# Reshaping a nanobody's interface with a protein adenylyltransferase

Target, a protein adenylyltransferase or one domain of it: MNKESAELNRIKPKIVRILKKYGVKKAGIFGSYARGEQKKRSDIDILAQIPKSVNLYDFIGIKQDLEEALGKKVDLVEYGYIRLELKNRILREEVKII

Starting nanobody (VHH): QVQLVETGGGSVQAGDSLTLSCAASERNARLYSMGWYRQVPGKEREPVAALNARYGITNYADSVEGRFTISRDNAKNTMYLRMSSLKPEDTAVYYCAAVYVLPPASTEVYWGQGTQVTVSS

Modelled complex:
Amino acid sequence: MNKESAELNRIKPKIVRILKKYGVKKAGIFGSYARGEQKKRSDIDILAQIPKSVNLYDFIGIKQDLEEALGKKVDLVEYGYIRLELKNRILREEVKII
Amino acid sequence: QVQLVETGGGSVQAGDSLTLSCAASERNARLYSMGWYRQVPGKEREPVAALNARYGITNYADSVEGRFTISRDNAKNTMYLRMSSLKPEDTAVYYCAAVYVLPPASTEVYWGQGTQVTVSS
Repeated sequence: MNKESAELNRIKPKIVRILKKYGVKKAGIFGSYARGEQKKRSDIDILAQIPKSVNLYDFIGIKQDLEEALGKKVDLVEYGYIRLELKNRILREEVKII
Repeated sequence: QVQLVETGGGSVQAGDSLTLSCAASERNARLYSMGWYRQVPGKEREPVAALNARYGITNYADSVEGRFTISRDNAKNTMYLRMSSLKPEDTAVYYCAAVYVLPPASTEVYWGQGTQVTVSS
């Protein structure tokens, strides 16, 4: 695991708890939080392998639960939806959490 | 930005059918999931029907299963809710909702403004 900021270590358990509630078995953080470049208003970018059983209502619920717990906007992205031209960069910087 | 526009609401009598439409303005964003909620004044919005865009998997609230059908026309970027055997209990404001994946790598939830459906006995 890459050396993470204290902020990343603080938010990680909250994210893991919520994602596991919905059956997510693979997840990571990317973007500014993964790079240690986050500012107070930075979004939290999360990759997750979202089970097929997660419908629209569940997805919205996950995003809402995460935002409520973290007090910040959350970008929740399924691994299969990463655009091809960005995939190598995003996966290279990813900090796996599940 | 994605804009969702609901149409097709109105007043009908119990037992009638009605079809709602939800047209999305953005054609370049990747649709992840789409569906319908409804809200009775003074109560929370409740799920009605959902469609996973990738797998075509549909889900319905117990109260509408067998009576409502969600479908999608990919060419028109439009989702439909066909409501049959309508009951007074189906009276509500119906909201379209969608999750899109936007460049570079973000997901956003969009809501329509709502359309009223009123079912008289």

The site combined the target's helical L56, Y57, F59 and I60, a strand from D75 to E78, and loop residues including Y81 and R83. The nanobody began with its framework and CDR2 against target Y57, CDR1 near Y81, and CDR3 along the strand. Both chains are numbered sequentially, without an antibody numbering scheme.

All structures and outcomes here were computed, and none was measured. Every change was to the binder, and each variant was built on and compared with the incumbent, the best design so far.

## Y32G

Y32G underperformed in silico. In CDR1, the tyrosine had packed against target F59, E78 and Y81 and hydrogen-bonded to E78. Glycine has no side chain for either job, which may explain why the variant found no reliable pose.

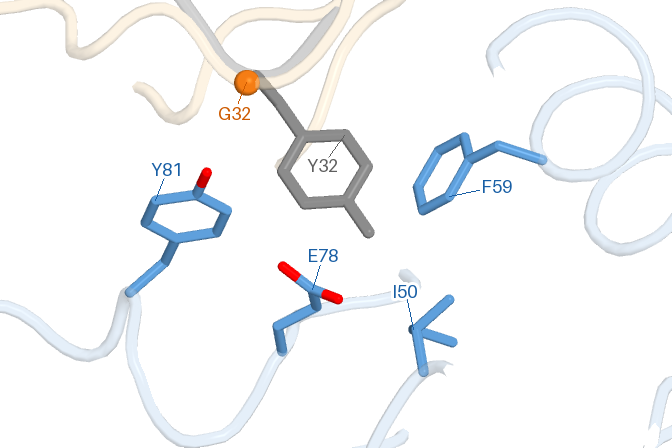
Y32G beside target F59, E78 and Y81, with the old side chain gray, the new one orange and target residues blue, as in every close-up. In every panel, a dashed line is a polar contact in that particular model; the description keeps to bonds found in a majority of the models.

## M34G

M34G was predicted to be harmless, but with no gain it was not kept. Methionine and glycine alike only grazed target L56 from CDR1. Hydrogen bonds shifted elsewhere, with binder S33 and T107 gaining them and R30 losing its own.

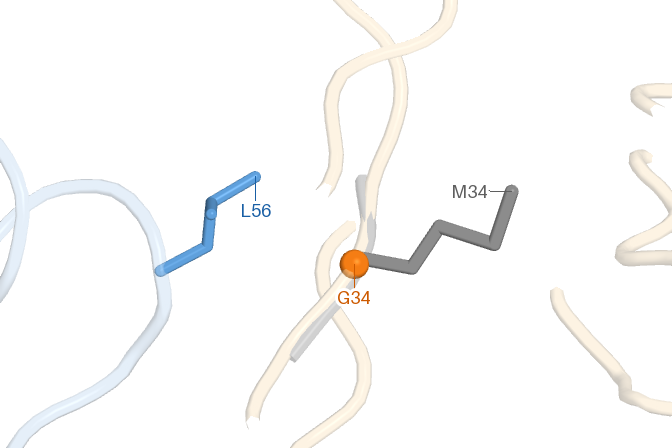
M34G beside target L56.

## R30Y + Y32F + V109T

R30Y + Y32F + V109T was predicted to be harmful, and its placement was uncertain. It removed the hydroxyl that bonded to target E78, replaced the arginine on Y81, and put a polar group where CDR3 had met I60 and K63. Any of these could have been responsible.

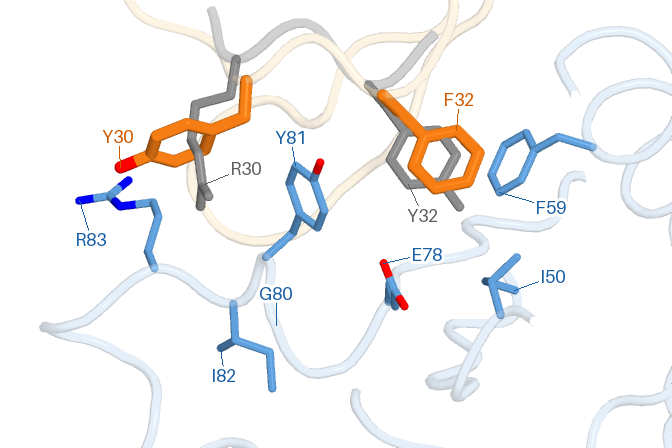
Y32F and R30Y near target F59, E78 and Y81.

## A105G

A105G outperformed the starting design in silico and became the incumbent. The CDR3 alanine had rested on target F30, whereas glycine only brushed V77, Y81 and R83.

The gains were next door. Binder P104 made a backbone hydrogen bond with target R83 and packed on L86, while binder S106 bonded to D75. Glycine's flexibility probably let the loop resettle, though binder R30 lost its bond to target Y81.

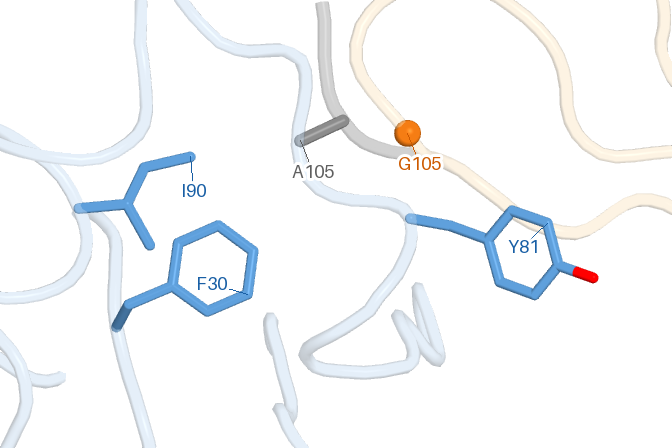
A105G among target F30, Y81 and I90.

## V101F

V101F underperformed badly in silico. Valine had packed on target Y81, and phenylalanine reached V77 as well. However, binder Y32, P104 and S106 lost their hydrogen bonds to target E78, R83 and D75, suggesting that the bulky CDR3 ring displaced its neighbors.

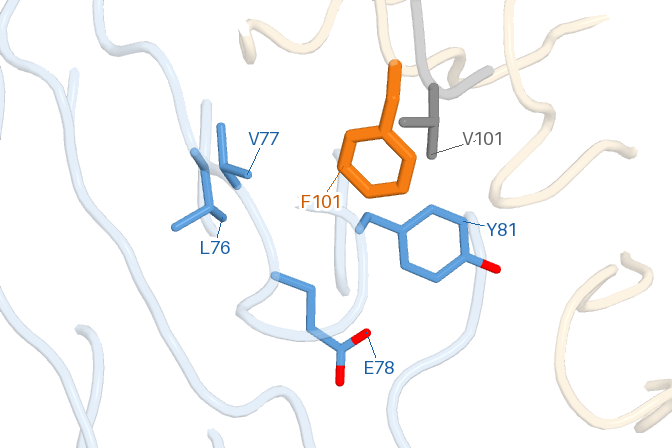
V101F beside target V77, E78 and Y81.

## G35L + V99I + G105F

G35L + V99I + G105F was predicted to be very harmful. It enlarged two glycines, near target L56 and R83, and the valine on F59. No dependable pose emerged, and crowding was a plausible but untested cause.

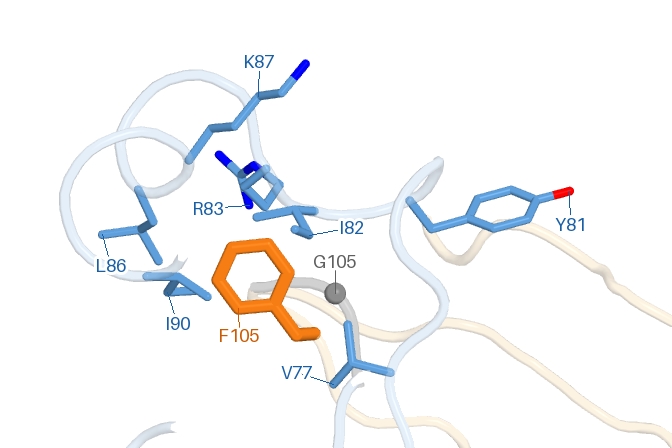
G105F, laid onto the earlier design's pose, near target Y81, R83 and L86.

## R30I + I57R

R30I + I57R made little predicted difference and was not kept. Isoleucine packed on target Y81 as arginine had. In CDR2, the new arginine only skimmed target K52 and S53, where isoleucine had packed on K52.

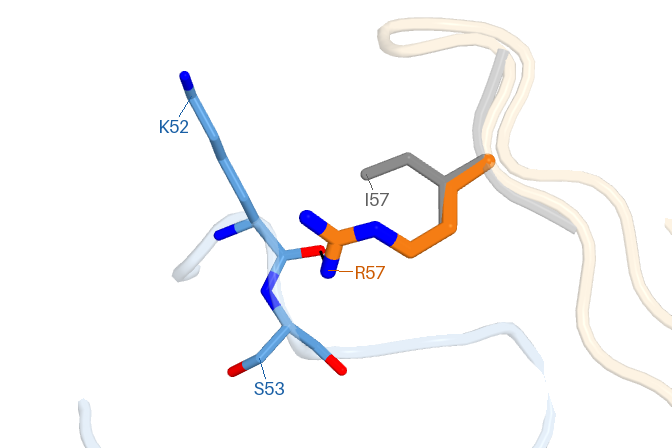
I57R beside target K52 and S53.

## P103S

With P103S, the design fell far behind in silico. Proline had packed on target R83, which serine hardly reached, and binder P104, S106 and T107 each lost a hydrogen bond. The spread of the damage suggested that proline's rigid ring helped shape CDR3.

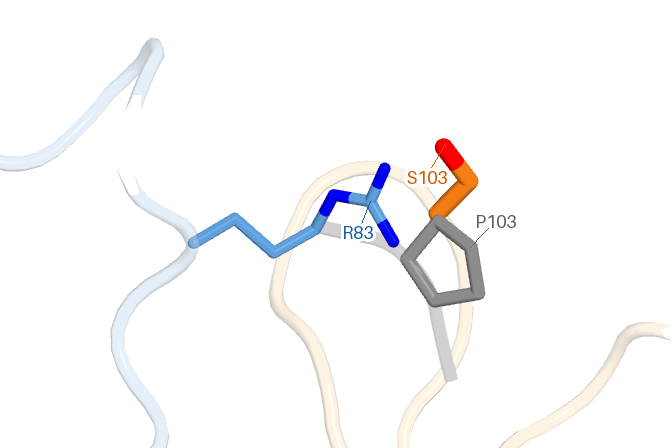
P103S beside target R83.

## P103A + S106D + T107Y

P103A + S106D + T107Y underperformed heavily in silico, with no trustworthy pose. Besides removing that proline, it placed an acid by target D75 and a large ring where threonine had fitted against F59, K63 and L76. Repulsion, bulk and loop shape were all suspects.

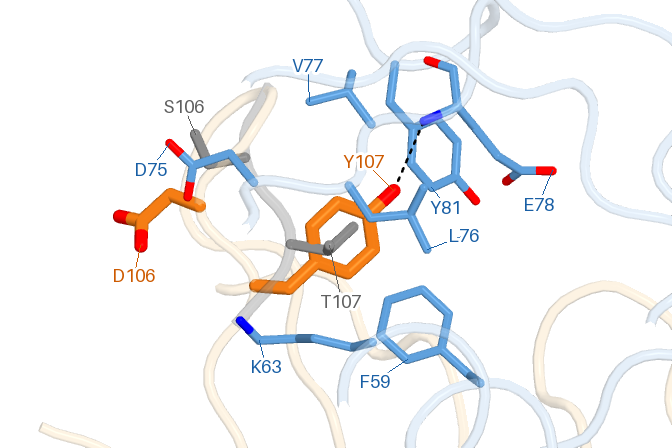
T107Y and S106D near target F59, K63, D75 and L76.

## R54Y

R54Y was predicted to be harmful. Tyrosine preserved this CDR2 position's packing on target Y81 but could not replace arginine's salt bridge to E78. Binder Y32 also lost its bond to E78, so disruption around that acid was a likely cost.

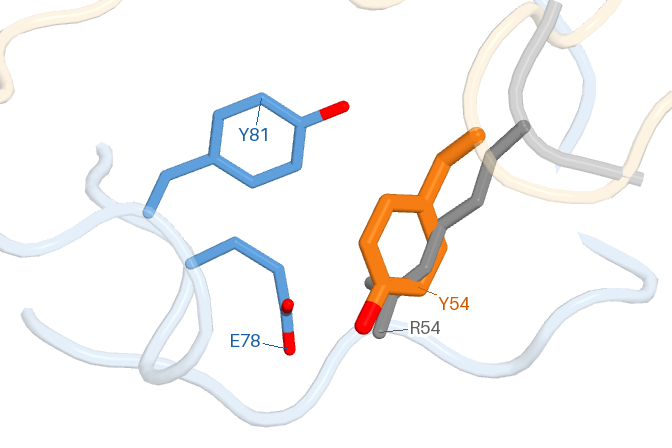
R54Y beside target E78 and Y81.

## R54P + G105D + V109I

The prediction for R54P + G105D + V109I was severely harmful. The changes removed the salt bridge to target E78, replaced CDR3's new glycine with an acid, and enlarged the valine on I60. Without a credible pose, the contacts could not identify a cause.

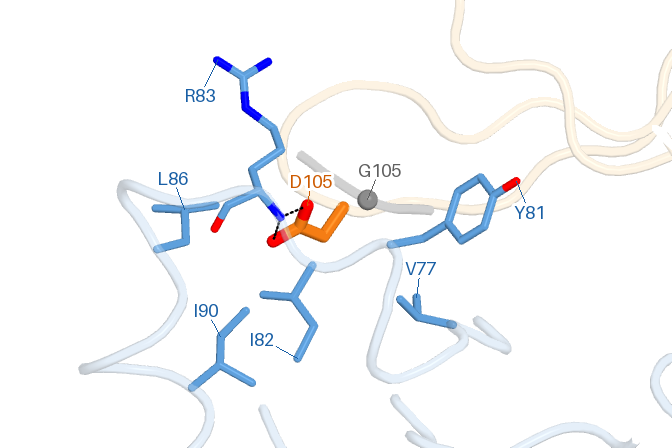
G105D near target V77, Y81, R83 and L86.

## Y32R + G35P + P104R

Y32R + G35P + P104R strongly underperformed in silico and could not be placed with confidence. Arginines replaced the ring on target F59 and Y81 and the proline on L86, while a new proline constrained the backbone near L56. Their effects could not be separated.

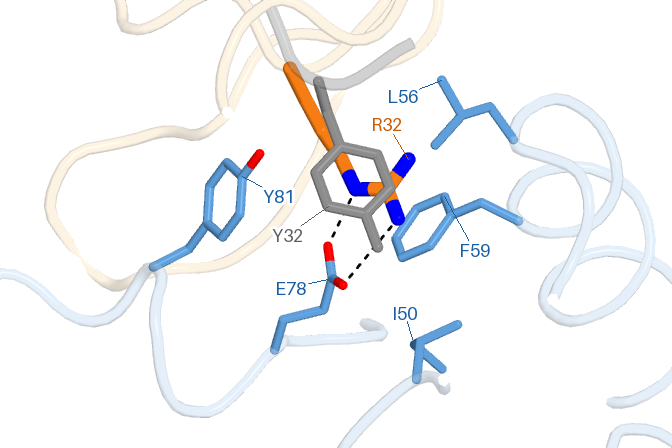
Y32R among target L56, F59, E78 and Y81.

## S33V + G35S

S33V + G35S, too, was predicted to be very harmful. Both CDR1 positions had faced target L56, serine closely and glycine only lightly. The changes were modest, and with no settled pose the size of the loss went unexplained.

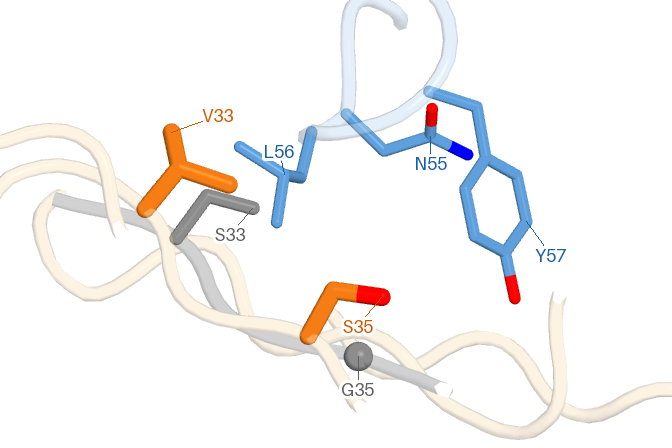
S33V and G35S near target N55, L56 and Y57.

## R30S + R54Y + V99L

R30S + R54Y + V99L underperformed in silico. Serine and tyrosine still packed on target Y81, and leucine on F59. As with R54Y alone, however, target E78 lost both its salt bridge and its hydrogen bond from binder Y32.

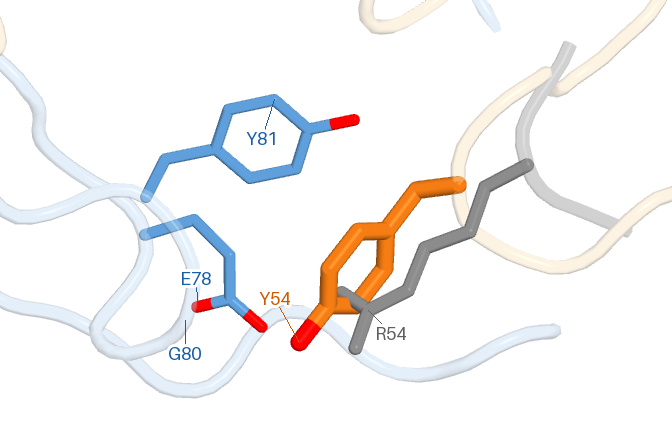
R54Y near target E78, G80 and Y81.

## S33R + S106R

S33R + S106R was predicted to be helpful and became the incumbent, retaining A105G. R33 kept serine's packing on target L56, added N55, and hydrogen-bonded to the V54 backbone, a reach that suits a long side chain. R106 packed on target D75 in place of serine's hydrogen bond.

Binder N52 also gained a bond to the target K52 backbone. Binder R54 lost its salt bridge, so that contact was evidently dispensable here. Neither arginine was tested alone.

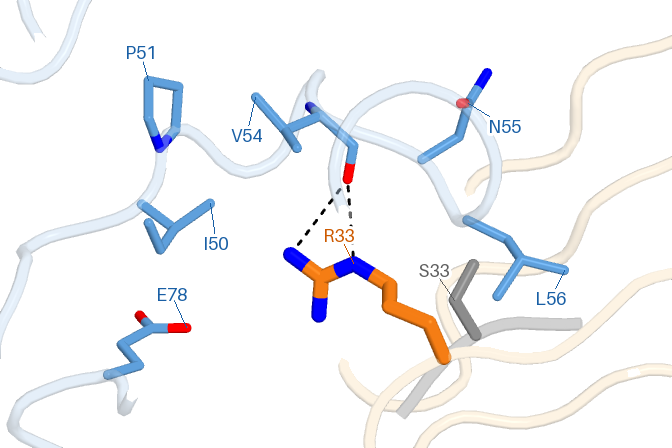
S33R beside target V54, N55 and L56.

## Y32R + R54I + V101I

Y32R + R54I + V101I proved much worse in silico. R32 formed a salt bridge with target E78 and a hydrogen bond to Y81, but gave up tyrosine's packing on F59. I54 largely withdrew from target Y81, while I101 stayed on it. Even with binder R33 also pairing with E78, the added charged contacts did not rescue this combination.

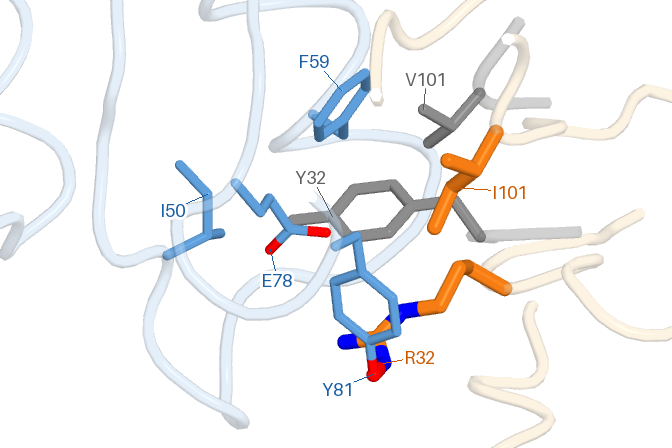
Y32R and V101I near target F59, E78 and Y81.

## Y32N

On its own, Y32N was predicted to be harmful. Asparagine kept the hydrogen bond to target E78 but lost the packing on F59, E78 and Y81, although binder R33 picked up contacts with F59 and E78. The tyrosine's ring therefore seemed to matter beyond its hydrogen bond.

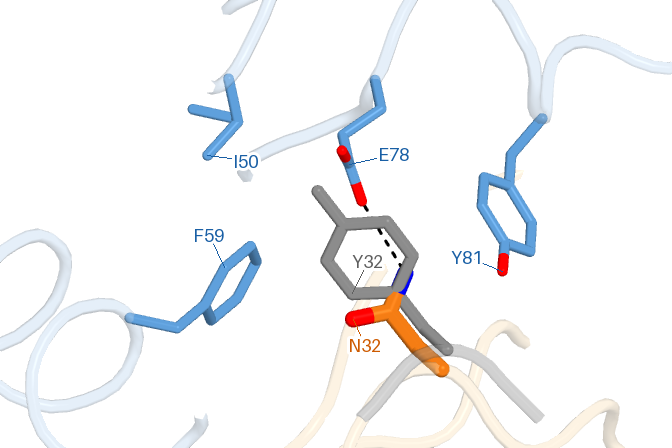
Y32N among target F59, E78 and Y81.

## N28T + V101F + T107F

N28T + V101F + T107F underperformed by a wide margin in silico. T28 lost a faint CDR1 contact with target R83, and F101 remained on Y81. F107 packed on target F59, L76 and V77 but lost threonine's hydrogen bonds to K63 and L76. That trade may have hurt, though V101F had already been damaging alone.

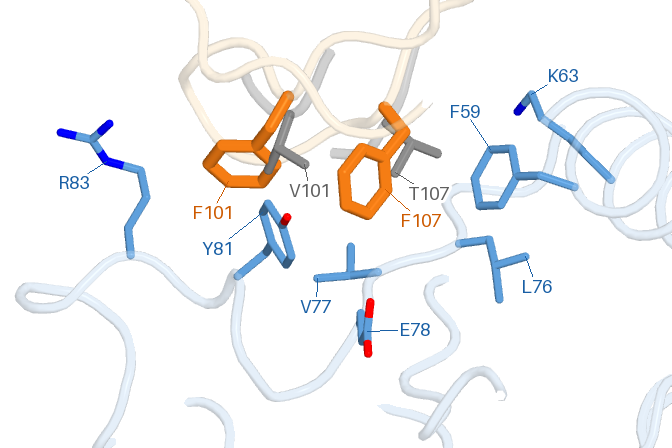
T107F and V101F near target F59, K63, L76 and Y81.

## M34G + V101I + P104G

M34G + V101I + P104G outperformed the incumbent in silico and replaced it. G34 still grazed target L56, and I101 kept the packing on Y81. G104 exchanged proline's packing on target L86 for light contacts with V77, Y81, R83 and L86.

Binder W36 gained a backbone hydrogen bond to target Y57, while binder P103 left R83 and binder R106 neared the like charge of K73. These mixed shifts did not clearly explain the gain or single out one change.

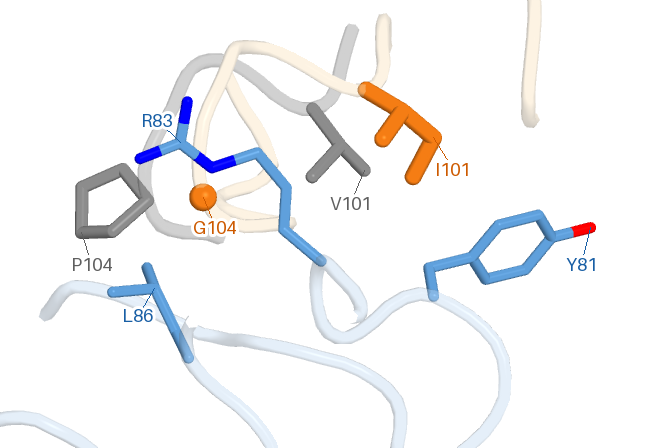
P104G and V101I near target Y81, R83 and L86.

## The final design

The best design overall carried S33R + M34G + V101I + P104G + A105G + S106R. It far outperformed the start in silico, with a confidently modelled interface.

Final sequence: QVQLVETGGGSVQAGDSLTLSCAASERNARLYRGGWYRQVPGKEREPVAALNARYGITNYADSVEGRFTISRDNAKNTMYLRMSSLKPEDTAVYYCAAVYILPGGRTEVYWGQGTQVTVSS

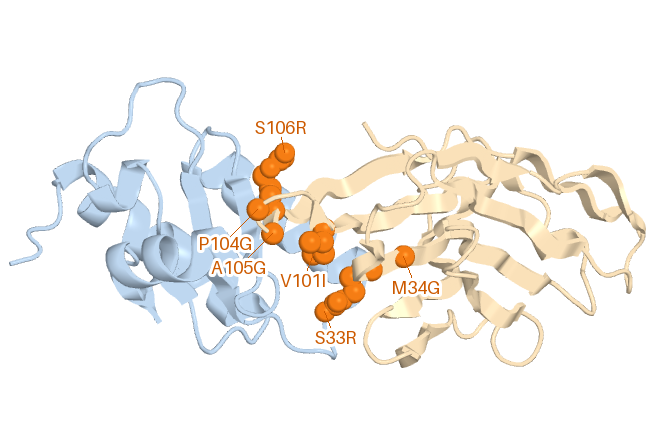
The final complex, with the target pale blue, the binder pale orange and side chains that differ from the start as orange spheres.

## What this target wants

The predictions favored tyrosine at binder position 32, packing on target F59 and Y81 while bonding to E78. They kept small, polar T107 hydrogen-bonded to target K63 and L76, with binder E108 paired with K73. Binder residues 36, 37 and 47–50 cradled target Y57, and hydrophobic V99, V109 and W111 covered F59 and I60, though none of these was varied alone.

In CDR3, the models preferred valine or isoleucine at 101, proline at 103 and glycine at 105. Arginines at 33 and 106 helped as a pair, while glycine at 104 helped only as far as its group of changes showed.

The predictions argued against losing the ring at 32, phenylalanine at 101, serine at 103 and tyrosine at 54. Larger residues at 35 and aromatics at 107 also fared poorly, but always alongside other changes.